# Fitting a nanobody to ribosome-binding factor A

How can one binder satisfy both exposed hydrophobic side chains and the polar groups beside them? This site on ribosome-binding factor A from Pelobacter propionicus combines a serine-bearing helix, a short strand and loops that mix both kinds of chemistry.

Target sequence: MSKRSEKLAETIHETISSILSRGLNDPRIGFVTLTAVDVVEDLSIARIYFTAIGDRDARKNSEAGLNSAKGYLRRELGKVLTIRHIPELIFKYDESQEYGNRIDSILREIATEHDRDDSEHS

Starting nanobody: QLQLVESGGGLVQAGGSLRLSCTASGSANNMGWFRQGPGKEREFVASIYVNNGNTYYADSVKGRFTISRDNAKNTLYLQMNSLKSEDTAVYYCAAITLGYGGNTFVHWGKGTRVTVSS

Numbering is sequential along each chain, with no antibody scheme. None of these binders has been made or assayed; all structures and outcomes are computed.

At the start, the nanobody's framework and third binding loop (CDR3) cover target Phe31 and Ile53. CDR3 also reaches the helix around target Ser17, CDR1 meets target Ser21 and Phe31, and the CDR2 region follows the loop around target Asn25. Each mutant is compared with its parent, the best design so far.

## T104Q

What does a longer polar side chain do in CDR3? The mutant ranks about the same, so the parent stays. Thr104 rests against target Thr33. Glutamine keeps that contact, reaches target Ser17 and hydrogen-bonds to the backbone of target Leu34, without a clear benefit.

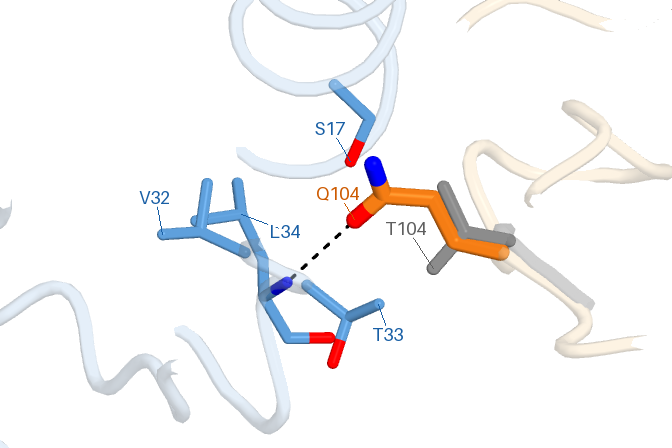
T104Q beside target Ser17, Thr33 and Leu34, with the old side chain gray, the new one orange and target residues blue. In every panel, a dashed line is a polar contact in that particular model; the text follows the consensus of the predictions, so the two can differ.

## N51Y + G102N + V106I

How does enlarging residues in CDR2 and CDR3 fare? The predicted effect is strongly negative. In the parent, Asn51 meets target Arg22, Val106 meets target Ile53, and the Gly102 backbone hydrogen-bonds to target His13 and Ser17. The mutant cannot be placed reliably, and no single mutation can be blamed.

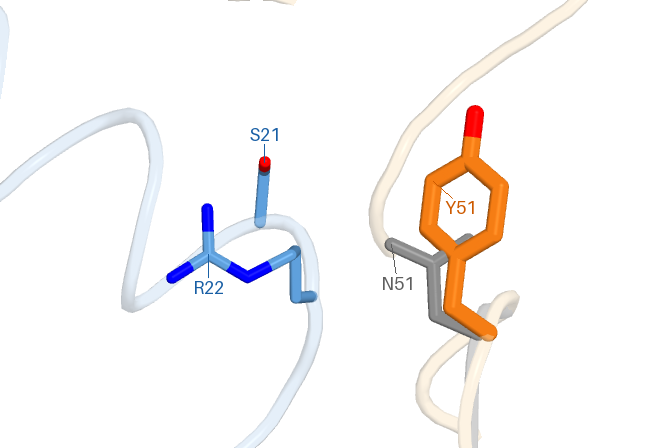
N51Y overlaid on the parent's pose, near target Ser21 and Arg22.

## G102A

What if Gly102 alone gains a methyl group? The mutant ranks far worse and has no dependable binding geometry. Glycine brings its backbone against target His13 and Ser17, so a side chain may crowd the helix or disturb the loop's shape.

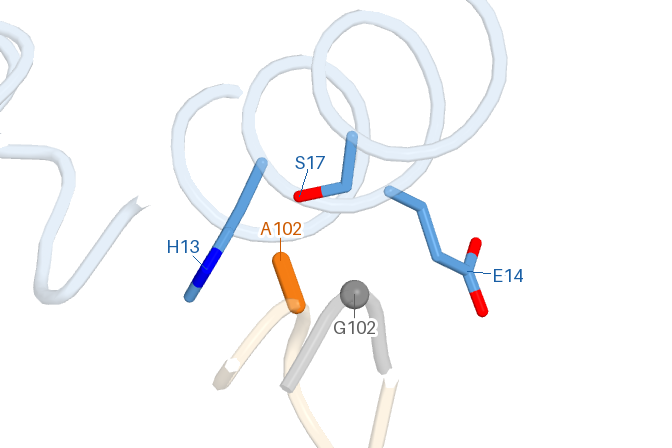
G102A overlaid on the parent's pose, near target His13 and Ser17.

## N30P + N54H + T104Q

What happens when Gln104 comes with CDR1 and CDR2 mutations? The calculation favors this mutant, which becomes the parent. Pro30 keeps the contact with target Phe31. His54 still hydrogen-bonds to target Asn25 but loses the bond to the target Leu24 backbone. Gln104 adds hydrogen bonds to the target's Ser17 and Leu34 backbone, while binder Asn29 and Asn51 gain bonds to the backbone of target Ser21 and Arg22. Since T104Q alone is neutral, the credit goes to the combination.

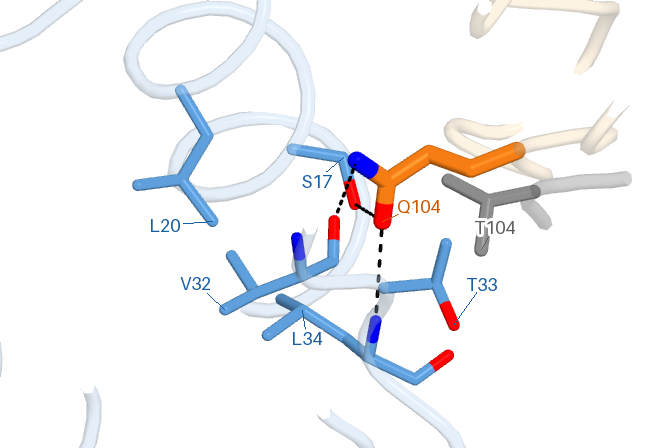
T104Q among target Ser17, Leu20, Thr33 and Leu34.

## Y49R + A95V + I96V

How do a CDR2 arginine and two CDR3 valines compare? By the model, this mutant is much less likely to bind. Tyr49 lies against target Arg22 and Gly23, whereas arginine bonds to the target Gly30 backbone in a shifted pose. Position 95 still grazes target Phe31, and position 96 still rests on it. The repositioning may be the cost, but its cause is not isolated.

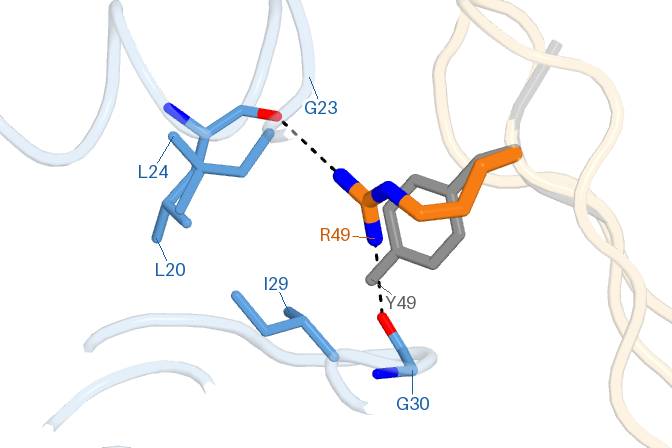
Y49R in the mutant's pose, near target Gly23, Leu24 and Gly30.

## Y49N

What about a small amide at position 49? The predicted effect is positive, and Y49N is carried forward. Asparagine only brushes target Arg22, Gly23 and Leu24, giving up the tyrosine's packing as the binder shifts. Removing the ring may let the rest of the interface settle better.

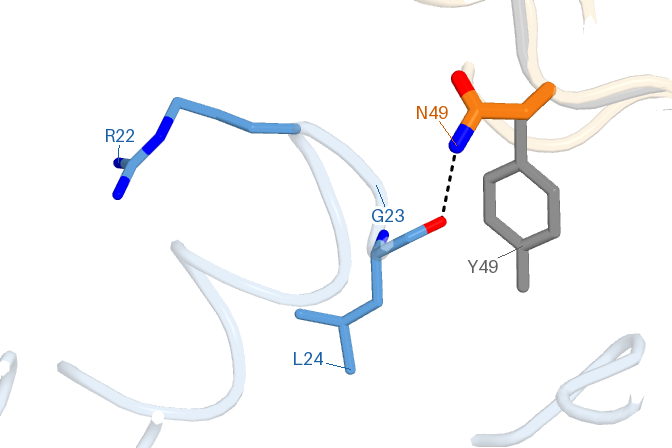
Y49N in the mutant's pose, near target Arg22, Gly23 and Leu24.

## N29M + M31L + N49Q

What follows from lengthening that amide while altering CDR1? The mutant is strongly disfavored by the calculation. Methionine cannot reproduce Asn29's side-chain hydrogen bonding to the target Ser21 backbone, while binder Met31 and Asn49 have only marginal contacts to lose. With no trustworthy pose, the cause stays open.

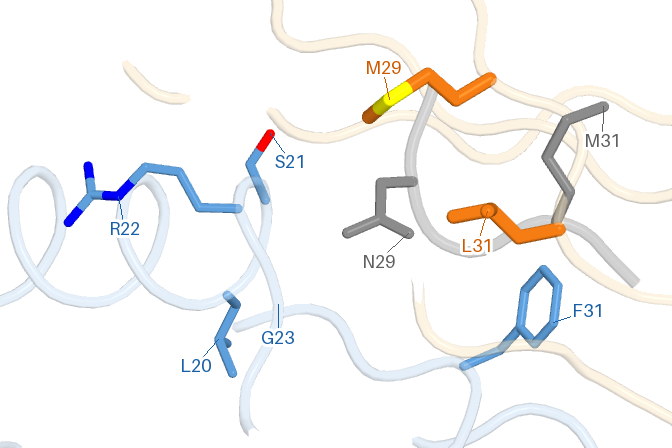
N29M and M31L overlaid on the parent's pose, near target Ser21 and Phe31.

## Q104P

How does proline do at position 104? It ranks far worse, and the binder's placement becomes uncertain. The parent's Gln104 hydrogen-bonds to target Ser17 and the backbone of target Val32 and Leu34. Proline lacks the amide for this bridge and may also distort CDR3.

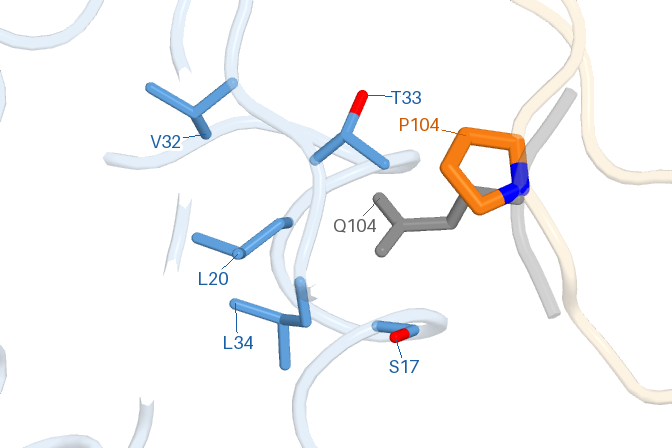
Q104P with target Ser17, Val32 and Leu34.

## N29F

What does an aromatic ring do at position 29? The predicted effect is negative. Asn29's hydrogen bond to the target Ser21 backbone disappears, and phenylalanine finds no lasting contact. Binder Pro30 now meets that serine, but Gln104 loses its bond to target Val32, apparently a poor exchange.

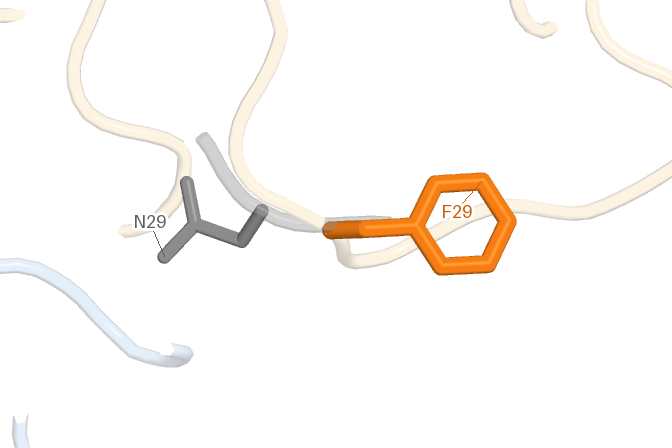
N29F in the mutant's pose, with no target residue near enough to draw.

## P30Y + N52H + V106T

What if all three loops change together? The model makes this mutant far less likely to bind and gives it no settled orientation. In the parent, Pro30 and Val106 touch target Phe31 and Ile53, and Asn52 bonds to the target Leu24 backbone. Extra bulk or a hydroxyl on the hydrophobic patch could each contribute.

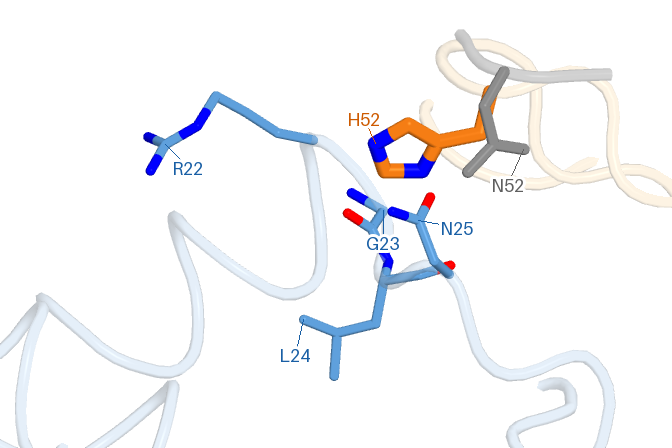
N52H overlaid on the parent's pose, near target Leu24 and Asn25.

## L98F

How does a ring compare with leucine against the helix? The mutant ranks far worse. Both side chains lie on target Ser17, Ser18 and Ser21, so the contacts do not explain the drop.

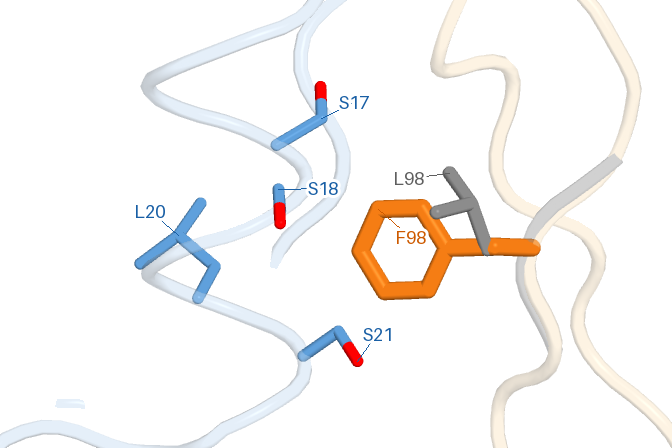
L98F in the mutant's pose, near target Ser17, Ser18 and Ser21.

## Y56V

What comes of shrinking Tyr56, just beyond CDR2? The predicted effect is neutral, and tyrosine stays. A hydrogen bond to target Asn61 gives way to packing against target Pro27, perhaps an even trade.

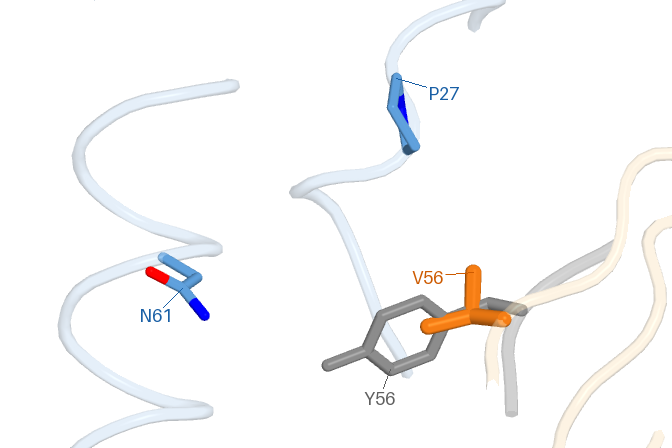
Y56V with target Pro27 and Asn61.

## I96F

What happens with phenylalanine at position 96 in CDR3? The calculation strongly disfavors it. Ile96 sits against target Phe31, and the mutant yields no reliable complex. Aromatic rings can stack, but this space may be too tight for another.

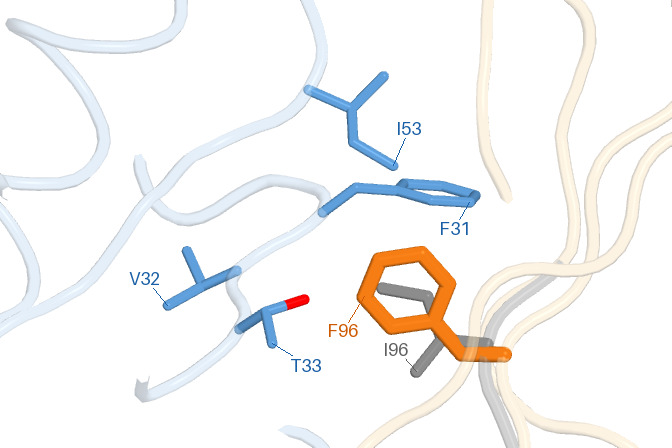
I96F with target Phe31, Thr33 and Ile53.

## A94L

How does a larger aliphatic residue fare at the base of CDR3? The mutant ranks better and becomes the parent. Alanine touches only target Phe31, while leucine also reaches target Ile53, plausibly filling a hydrophobic gap. Binder Phe44 joins in against target Phe31, and Asn49 gains a hydrogen bond to the target Arg22 backbone.

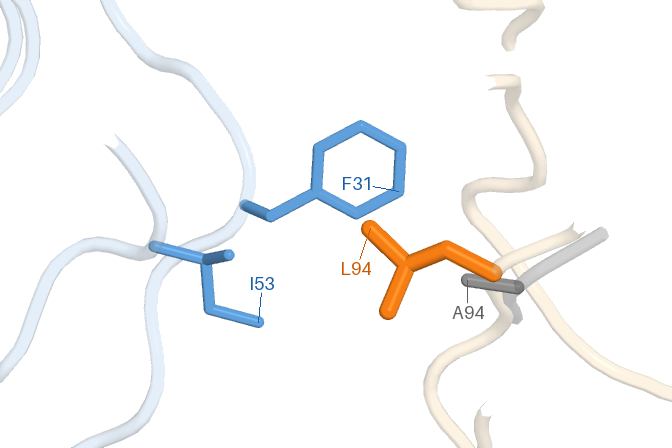
A94L with target Phe31 and Ile53.

## N52T

What does threonine change in CDR2? By the model, binding is about as likely, so the parent stands. Position 52 trades a hydrogen bond to target Asn25 for packing against target Gly23. New packing elsewhere may offset Asn49's lost bond to target Arg22.

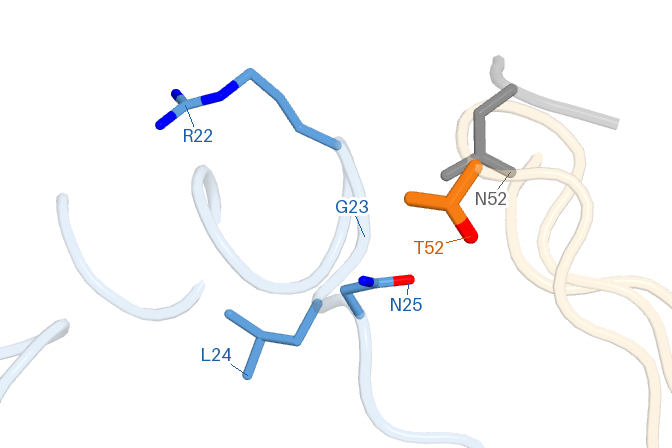
N52T with target Gly23 and Asn25.

## P30Q + L94A + Q104T

What if positions 94 and 104 revert while Pro30 becomes glutamine? The predicted effect is strongly negative. Gln30 still meets target Phe31, but Ala94 falls short of target Ile53, and Thr104 loses the hydrogen bonds to helix and strand. The binder also shifts. These losses probably add up, though their shares are unknown.

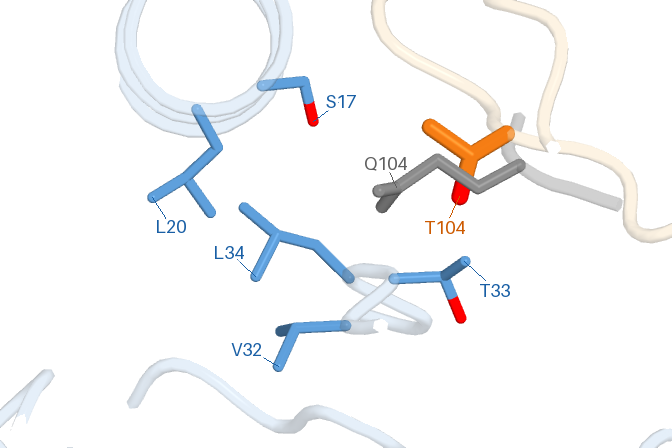
Q104T with target Ser17, Val32, Thr33 and Leu34.

## H54N

How does restoring asparagine at position 54 compare? It ranks level with the parent, which keeps His54. Either residue only skims target Asn25, suggesting that this position now contributes little.

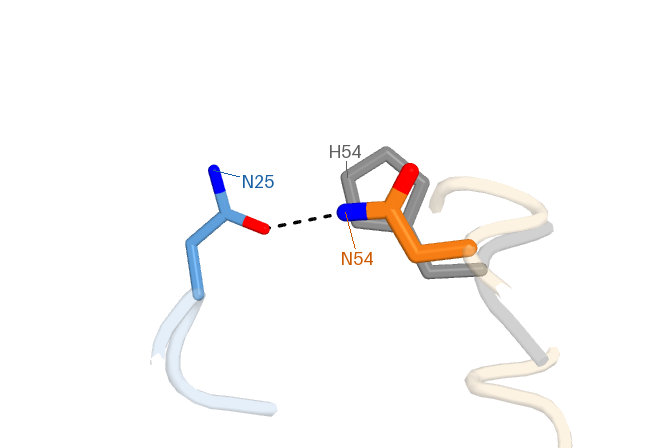
H54N beside target Asn25.

## M31I + G32Y + Q104S

What results from shortening Gln104 while changing the end of CDR1? The mutant ranks far worse, with no convincing placement. Serine is probably too short to link target Ser17 to the strand. Binder Met31 and Gly32 hardly reach target Phe31, but tyrosine in place of glycine could also disrupt the nanobody's own packing.

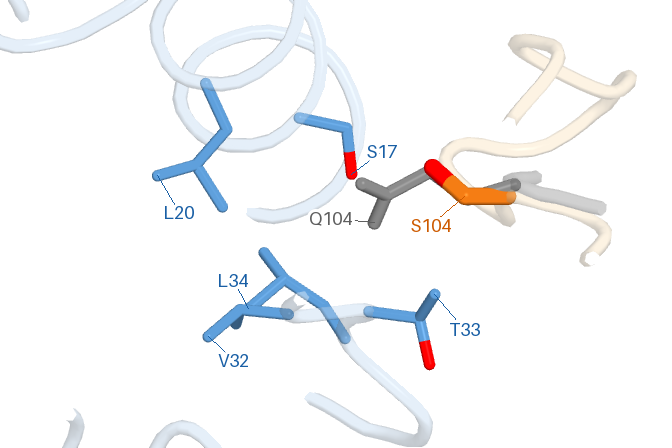
Q104S overlaid on the parent's pose, near target Ser17, Val32 and Leu34.

## G101Y

What does a large side chain do at CDR3's Gly101? The calculation shows no real preference, and the parent is kept. Glycine lightly touches target His13 and Glu14, and tyrosine just grazes the latter, suggesting spare room at this edge.

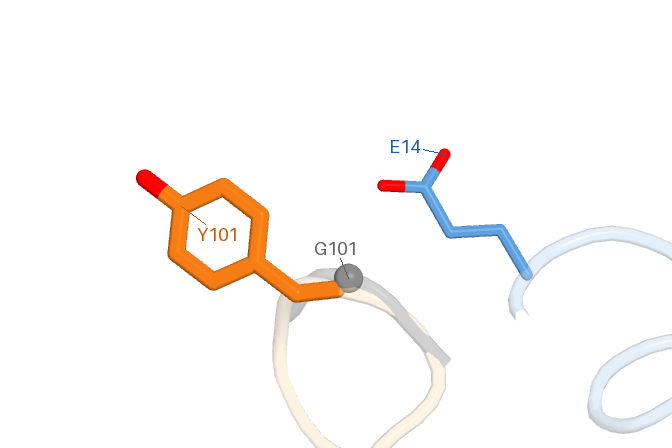
G101Y beside target Glu14.

## The design with N30P + Y49N + N54H + A94L + T104Q

The best design is the mutant obtained with A94L. It ranks far better than the start, and its predicted interface is moderately confident.

Final sequence: QLQLVESGGGLVQAGGSLRLSCTASGSANPMGWFRQGPGKEREFVASINVNNGHTYYADSVKGRFTISRDNAKNTLYLQMNSLKSEDTAVYYCLAITLGYGGNQFVHWGKGTRVTVSS

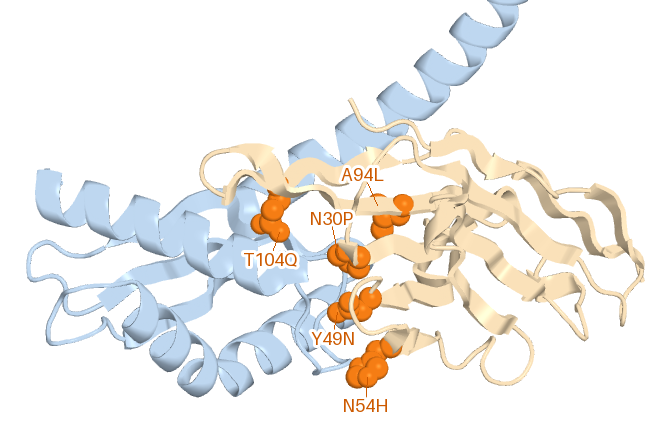
The final complex, with the target pale blue, the binder pale orange and side chains that differ from the start as orange spheres.

## What this target wants

The predictions favor a fitted hydrophobic cover over target Phe31 and Ile53. Aliphatic Leu94, Ile96 and Val106 supply it, along with binder Pro30, Phe34, Phe44 and Trp108. Size depends on position: leucine outranks alanine at 94, whereas phenylalanine is strongly disfavored at 96.

Along the target helix, the predictions favor binder Leu98, Gly102 with its backbone against target Ser17, and Asn29 bonded to the target Ser21 backbone. The long amide of Gln104 links helix and strand, although it brings no gain alone in the starting design. At binder position 49, small, polar asparagine is preferred to tyrosine, while positions 52, 54, 56 and 101 tolerate the single mutations tried.

By the model, the changes to avoid are phenylalanine at binder positions 29, 96 or 98, proline at 104, and even a methyl group added to Gly102.